# Shaping a minibinder against a Nocardia oxidoreductase

Our target was a deazaflavin-dependent oxidoreductase of the nitroreductase family, from Nocardia: MEPGGRGPTARAPRVAGRAPGLAVVVHRGRSSGRRYRTPVTVFARDGVYRVALTYGREVDWLKNILAAGEFELEINGRTETVRAPVVRHDPKASWAPPGVRQALSALGAEFYVEAPRA

Our starting design was a minibinder of 75 residues: PGGGAYNLYKSLFKIFEKYYYKKAPNNPRFRRILRRLRRRLRRLAEEEDDEEADPEDAQDIASLQAEFFEALAAA

Modelled complex:
Amino acid sequence: MEPGGRGPTARAPRVAGRAPGLAVVVHRGRSSGRRYRTPVTVFARDGVYRVALTYGREVDWLKNILAAGEFELEINGRTETVRAPVVRHDPKASWAPPGVRQALSALGAEFYVEAPRA
Amino acid sequence: PGGGAYNLYKSLFKIFEKYYYKKAPNNPRFRRILRRLRRRLRRLAEEEDDEEADPEDAQDIASLQAEFFEALAAA
């Protein structure tokens, strides 16, 4: 078994233009009130954050941020309050860059969550 | 959902292999992504997906997904 420990602490790639990047959604349980941190891949473009729902719509982090109407996003070494997340349906993933679009379609990832950038 | 991590790794592996292997089989970044995907699939298959994904696995999946989508967008 591998010893515990994360890989190198190299900075995640910055999210710029159409390129996706690693981010963390900070959310609270609807019943417990506990704070959770869920890593996601985020696309930032035209003043909007998008996250493909590659695990579908039944994941707790999504349910939590929709119920709260806002969440914190740890991205590019900073934390930002993001409001009004909305689930969108796009069966062809036309919102995504070429290449990614085809991959999302093949994964059956027809939904994404979208929120305006502060 | 149980088994979701295995299915996601498997789907990413299949799509990455299909879309990228033909274009840049020697790219070190893509070779690293493919090696990590293979390792995770082997581990999960050997355990028959009986373990819950720990936080390190959740981080690893998100990181691989980000690298994978970034590479596809740049291609």
């Amino acid at each position: 078994m591998e010893p515990g420990g994360r890989g190198p602490t190299a900075r995640a790639p910055r999210v710029a233009g159409r390129a996706p990047g690693l981010a963390v959604v900070v959310h609270r349980g609807r019943s417990s009130g506990r704070r959770y941190r869920t890593p996601v891949t985020v696309f930032a473009r035209d003043g909007v954050y998008r996250v493909a729902l590659t695990y579908g719509r039944e994941v707790d982090w999504l349910k939590n941020i929709l119920a709260a109407g806002e969440f914190e996003l740890e991205i590019n070494g900073r934390t930002e309050t993001v409001r009004a997340p909305v689930v969108r349906h796009d069966p062809k993933a036309s919102w995504a860059p070429p290449g990614v679009r085809q991959a999302l379609s093949a994964l059956g990832a027809e939904f994404y969550v979208e929120a305006p950038r502060a | 959902p149980g088994g979701g991590a295995y299915n996601l790794y498997k789907s990413l592996f299949k799509i990455f292999e299909k879309y990228y292997y033909k274009k840049a089989p020697n790219n070190p970044r893509f070779r690293r992504i493919l090696r990590r995907l293979r390792r995770r699939l082997r581990r999960l298959a050997e355990e028959e997906d009986d373990e819950e994904a720990d936080p390190e696995d959740a981080q690893d999946i998100a990181s691989l997904q980000a690298e994978f989508f970034e590479a596809l967008a740049a291609a």

Let's begin with the site. The binder's third helix lay across a target strand carrying P39, V40, T41 and F43, and reached a largely nonpolar target helix running from G99 to L107. Its first helix met that same target helix, while target loops supplied P20, T54, Y55 and P97.

Every structure and binding outcome here was computed, and none was checked by experiment. Each variant was made from the best design so far, which I'll call the incumbent, and compared with it.

## 1. I15->K and Q59->E

From what the model said, I15->K with Q59->E likely had no effect on binding. In the binder's first helix, I15 had rested against target A103, A106 and L107. Lysine kept only L107, but hydrogen-bonded to its backbone. In the third helix, Q59 had leaned on target P39, whereas glutamate merely grazed P39 and L22.

The binder also shifted, bringing its Y9 and L12 onto target Y55 and its Y19 onto target A103. Gains may have offset losses, and neither mutation was kept.

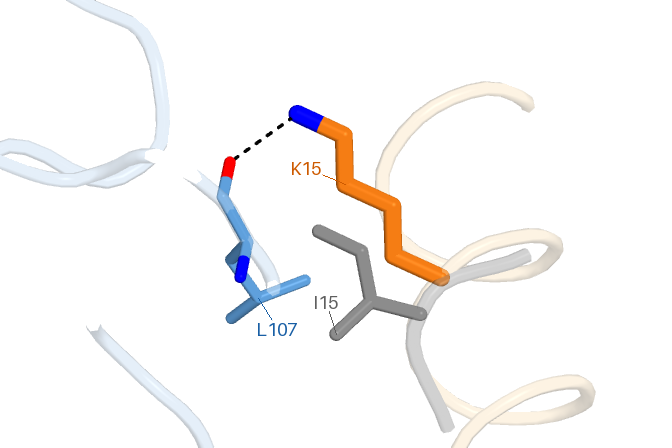
I15->K beside target L107, with the old binder laid onto the new pose, the old side chain in gray, the new one in orange and the target in blue. Here and below, any dashes link polar atoms that lie close in one sampled model; the text goes by what most predictions agree on, which may be fewer bonds.

## 2. F68->N

Predicted affinity following F68->N turned out lower. This third-helix phenylalanine had covered target A103, and with asparagine in its place the binder could not be positioned reliably. Asparagine is small, polar and a poor helix former, so it may have cost both nonpolar packing and support for the binder's own fold. F68 stayed.

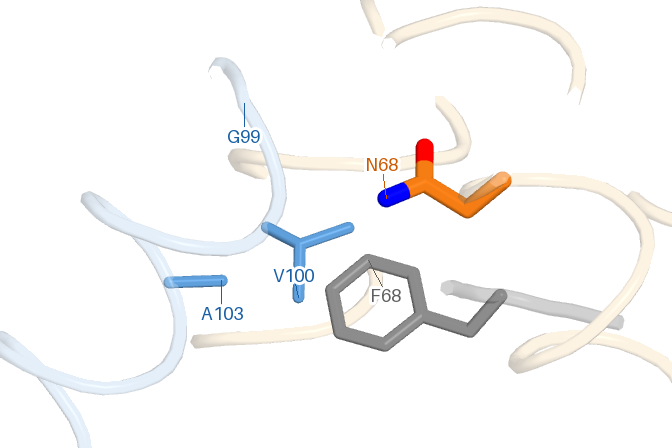
F68->N, laid onto the earlier design's pose, with target G99, V100 and A103.

## 3. Q59->F

By the model's reckoning, the Q59->F variant was a stronger binder than the incumbent. Where glutamine had met only target P39, phenylalanine also reached P8 and V24. Prolines and valine offer the hydrocarbon surface that suits an aromatic ring, and burying it plausibly outweighed the lost contact between binder F69 and target P20. This became the incumbent.

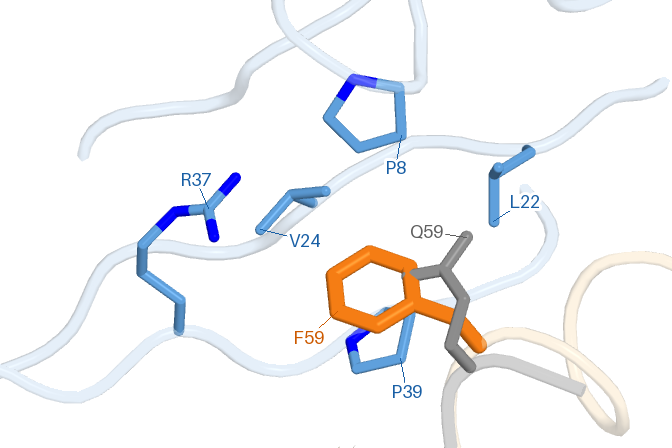
Q59->F among target P8, L22, V24, R37 and P39.

## 4. A66->T

A quick look at A66->T: in the prediction, it seemed to help binding. Alanine, in the third helix, had nestled against target G21, L22 and T41, with a backbone hydrogen bond to T41. Threonine kept those neighbours and also hydrogen-bonded to T41. Its hydroxyl and methyl groups probably suited this partly polar spot. Although binder F59 slipped off target P8, T66 was carried forward.

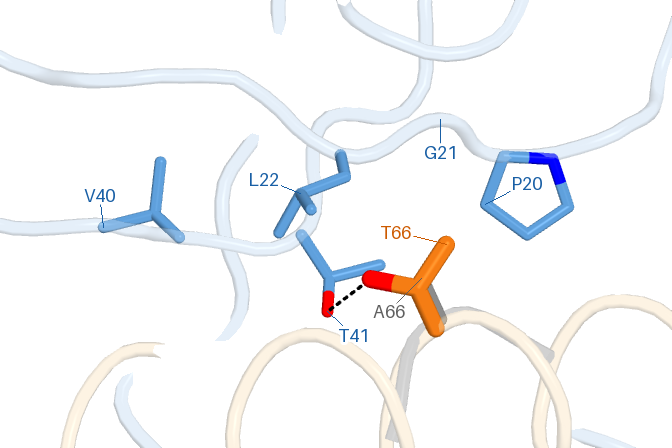
A66->T with target G21, L22, V40 and T41.

## 5. I15->V

Now I15->V, and its modelled consequence for complex formation: essentially no difference. Valine, one carbon shorter, still touched target A103 and A106 but no longer reached L107. That extra reach apparently mattered little, and the incumbent kept its isoleucine.

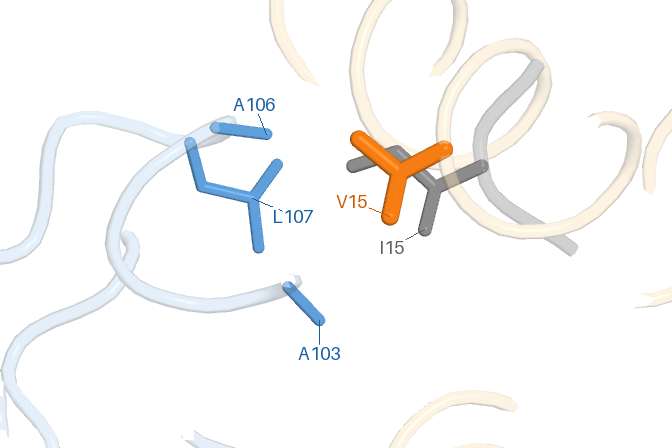
I15->V facing target A103, A106 and L107.

## 6. F59->K and A73->L

Judged against the incumbent, the variant with F59->K and A73->L had a looser predicted hold on the target. Binder F59 had lain against target L22 and P39, while lysine only brushed P39. Near the end of the third helix, L73 kept alanine's contact with target P97 and added A19, P20 and V100.

I suspect that trading a ring for a charge beside a nonpolar patch did the damage, though leucine may also have crowded its site. Both mutations were dropped.

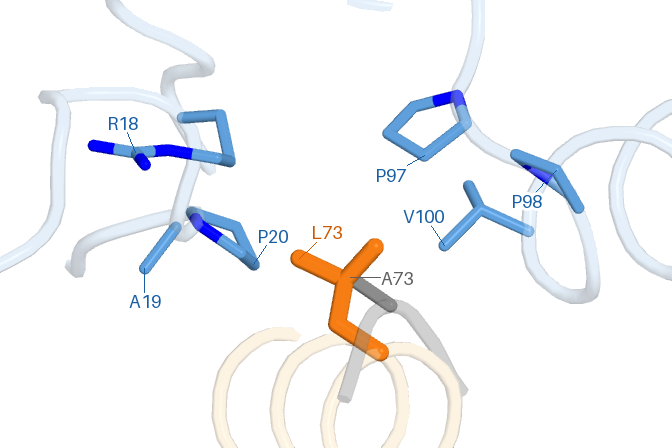
A73->L among target A19, P20, P97 and V100.

## 7. E70->R

According to the model, E70->R likely left binding as it was. The third-helix glutamate had touched target P20. Arginine kept that contact, reached P13 and hydrogen-bonded to the target backbone at R14 and P20. Binder F59 also regained target P8, and binder F69 met target T41.

So why no gain? The contacts don't explain it, although pinning down a long, well-hydrated side chain has a price. The incumbent stood.

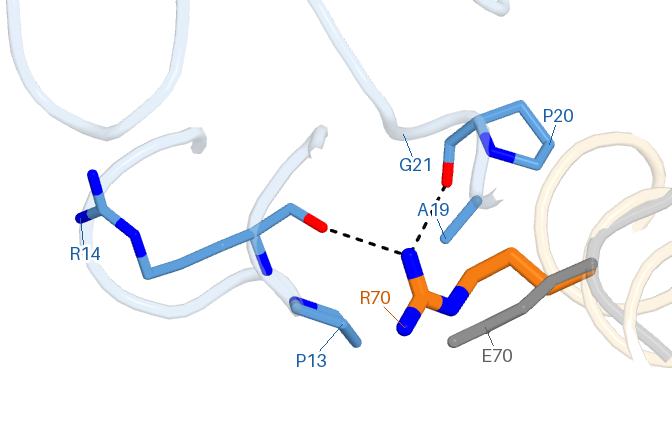
E70->R near target P13, R14 and P20.

## 8. A5->K, F59->W, E70->R and A73->S

Computed affinity following A5->K, F59->W, E70->R and A73->S came out about unchanged. Tryptophan added target P8 and V24 to phenylalanine's L22 and P39, and binder R70 repeated its backbone hydrogen bonds. Binder position 5, in the first helix, still only skimmed target Y55, and serine met target P97 as alanine had. A wider footprint again brought no predicted advantage, and nothing was retained.

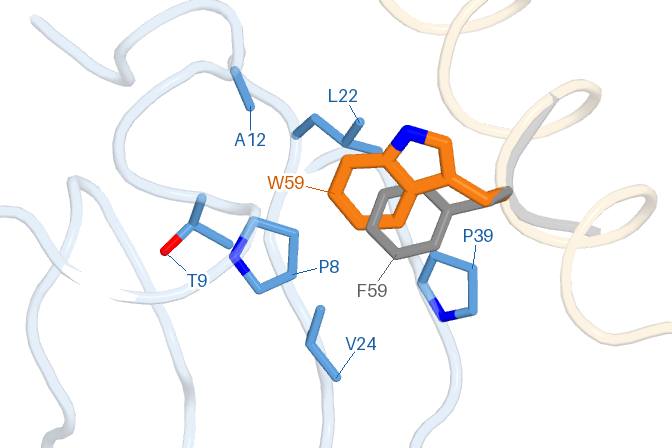
F59->W with target P8, L22, V24 and P39.

## 9. L8->R and I61->F

The model reckoned the variant with L8->R and I61->F a stronger binder than the incumbent. In the first helix, L8 had touched target T54 and Y55, and arginine kept just Y55. In the third, I61 had grazed Y55, while phenylalanine found no lasting target partner. Elsewhere, binder Y9 gained target Y55 and binder Y19 gained target Q102, while binder F68 left target A103.

Arginine can lie favorably against a tyrosine ring, or the helices may have settled differently. We can't credit either mutation alone, and both went forward.

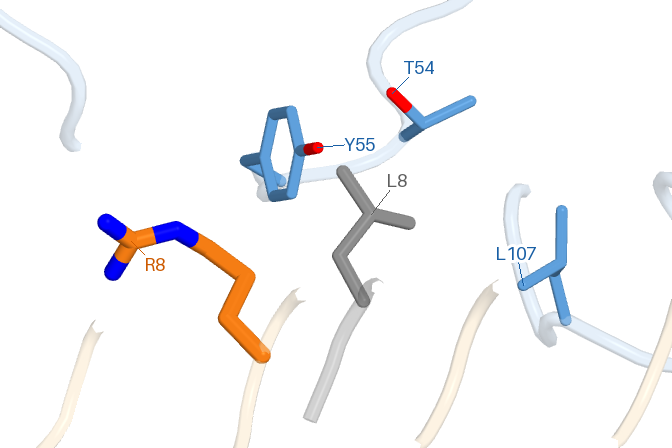
L8->R beside target T54, Y55 and L107.

## 10. Y9->D, F69->L, E70->F and L72->F

A quick look at Y9->D, F69->L, E70->F and L72->F: together they seemed to hurt predicted binding severely. Binder Y9 had rested on target Y55, and binder E70 on target P20. Binder F69 had bridged target T41, F43, V100 and L104, with binder L72 against target G99 and V100.

The variant had no trustworthy placement, so we can't read its new contacts. Shrinking the central ring while enlarging nearby side chains may have spoiled the fit, but any of the four could have contributed. All were discarded.

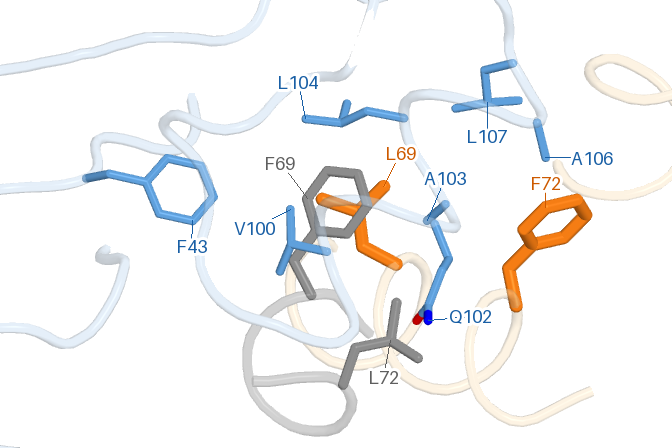
F69->L and L72->F with target F43, V100, A103 and L104.

## 11. S11->R and Q65->E

For S11->R with Q65->E, the computed consequence for complex formation was a loss. Serine, in the first helix, had made no consistent target contact, and arginine reached target L107. In the third helix, glutamate kept glutamine's hydrogen bond to target T41 and added one to T54. Those contacts don't account for the decline, though partly burying new charges could have been costly. Neither mutation was kept.

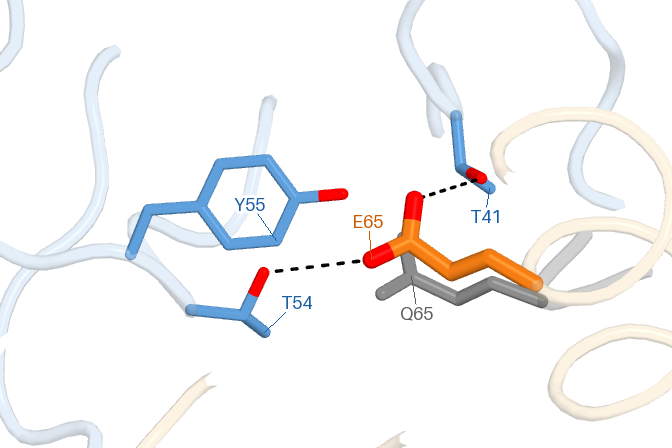
Q65->E beside target T41, T54 and Y55.

## 12. I15->V

Judged against the current incumbent, the I15->V variant's modelled hold was neither firmer nor looser. This time isoleucine and valine touched the same target residues, A106 and L107. Either branched side chain seemed adequate, and the incumbent remained.

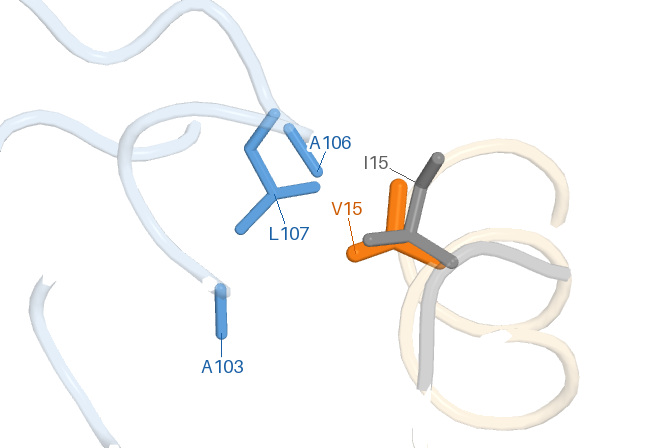
I15->V alongside target A103, A106 and L107.

## 13. S11->R

From what the model said, S11->R alone likely diminished binding. Unlike serine, arginine lay against target L107 and hydrogen-bonded to the backbone of A106 and L107. Binder I15 and F68 gained target A103, and binder F61 gained target Y55. However, binder Y9 lost target Y55, and binder L12 lost target L107.

In this background, accommodating arginine may have disturbed more useful first-helix packing, and it was not kept. Notice that this also left us unable to blame Q65->E for variant 11.

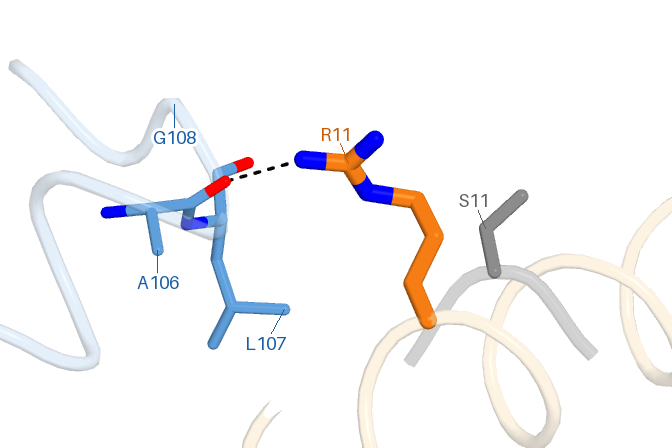
S11->R near target A106, L107 and G108.

## 14. S11->R, I15->V, K23->M and L72->A

Predicted affinity following S11->R, I15->V, K23->M and L72->A turned out higher. Binder R11 touched target L107 and bonded to its backbone, while valine preserved the contacts with target A106 and L107. In the first helix, K23 had lacked a stable partner, and methionine reached target Q102. Alanine still met target G99 and V100, as leucine had.

So a mutation that was unfavorable alone belonged to a favorable set. Perhaps smaller side chains at binder positions 15 and 72 eased the fit around the target helix, or methionine's contact compensated for arginine. All four entered the incumbent together.

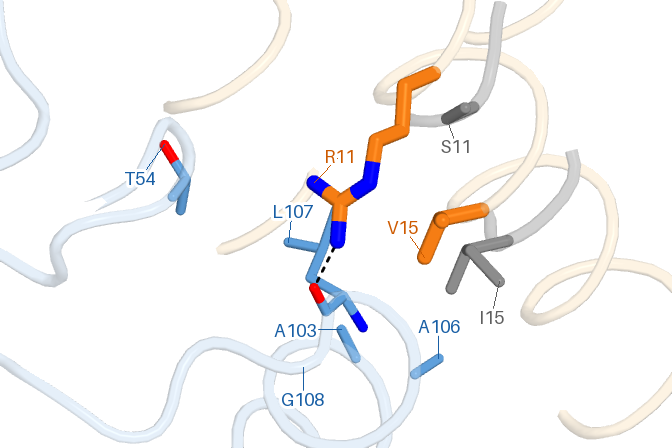
I15->V and S11->R with target A103, A106, L107 and G108.

## 15. F59->L and E70->Q

By the model's reckoning, F59->L with E70->Q gave a stronger binder than the incumbent. Binder F59 had by then touched only target P39, and leucine reached both P8 and P39. Glutamine kept glutamate's contact with target P20 and added a hydrogen bond to its backbone.

An amide can donate to a proline's carbonyl, which a charged glutamate cannot. But arginine had bonded there without benefit, so that bond alone may not explain the gain. Both mutations were kept.

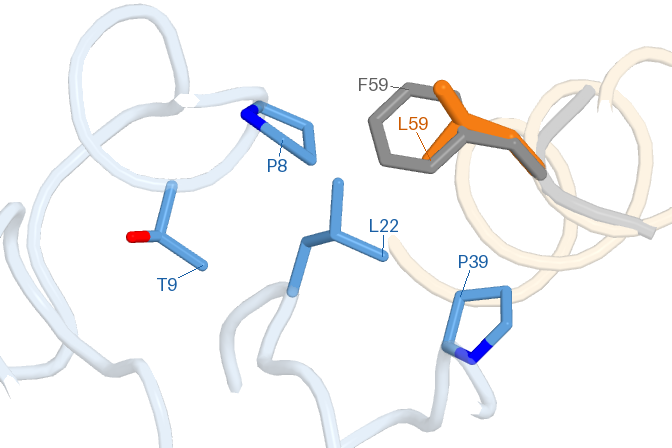
F59->L among target P8, T9, L22 and P39.

## 16. K22->E

A quick look at K22->E: it seemed neutral for modelled binding. Neither lysine nor glutamate at this first-helix position engaged the target consistently, which probably explains why reversing the charge mattered so little. The binder kept K22.

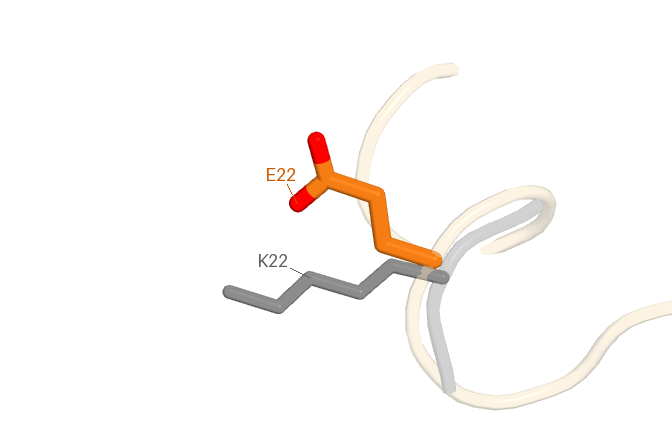
K22->E, with no target residue close enough to be drawn.

## What this target wanted

The best design overall was variant 15, with a confidently modelled interface and far better predicted binding than the start: PGGGAYNRYKRLFKVFEKYYYKMAPNNPRFRRILRRLRRRLRRLAEEEDDEEADPEDALDFASLQTEFFQAAAAA

Relative to the start, it carried L8->R, S11->R, I15->V, K23->M, Q59->L, I61->F, A66->T, E70->Q and L72->A.

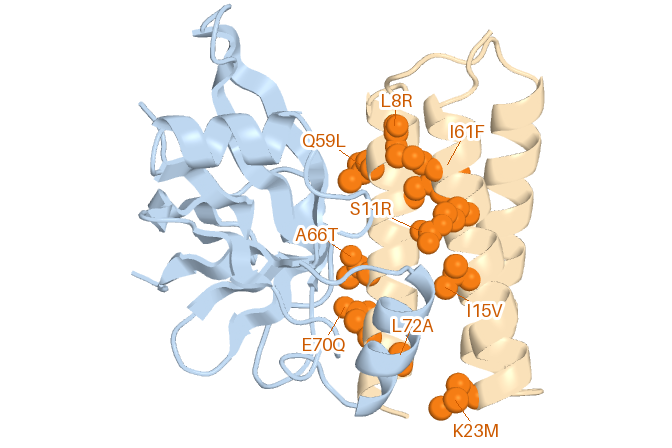
The final complex, with the target in pale blue, the binder in pale orange and side chains that differ from the start as orange spheres.

What should you take away? Along the binder's third helix, the predictions favored a nonpolar side chain at 59, leucine or phenylalanine, against target P8 and P39, and threonine at 66 beside target T41. The best design used uncharged glutamines at 65 and 70 to hydrogen-bond with target T41, T54 and the P20 backbone. It kept the ring of binder F69 between the target's strand and helix, with alanines at 72 and 73 against target V100 and P97.

Along the first helix, the favored design placed R8 and Y9 on target Y55, L12 and a branched nonpolar residue at 15 on target L107, and Y19 and M23 by target Q102. Several of these choices came only in combinations, and binder R11 was unfavorable alone.

The predictions argued against asparagine at binder position 68 and, less directly, against lysine at 59 or replacing Y9 and F69 while adding bulk at 70 and 72. Above all, they favored well-fitted nonpolar packing with a few uncharged hydrogen bonds, and extra contacts alone were no assurance of a gain.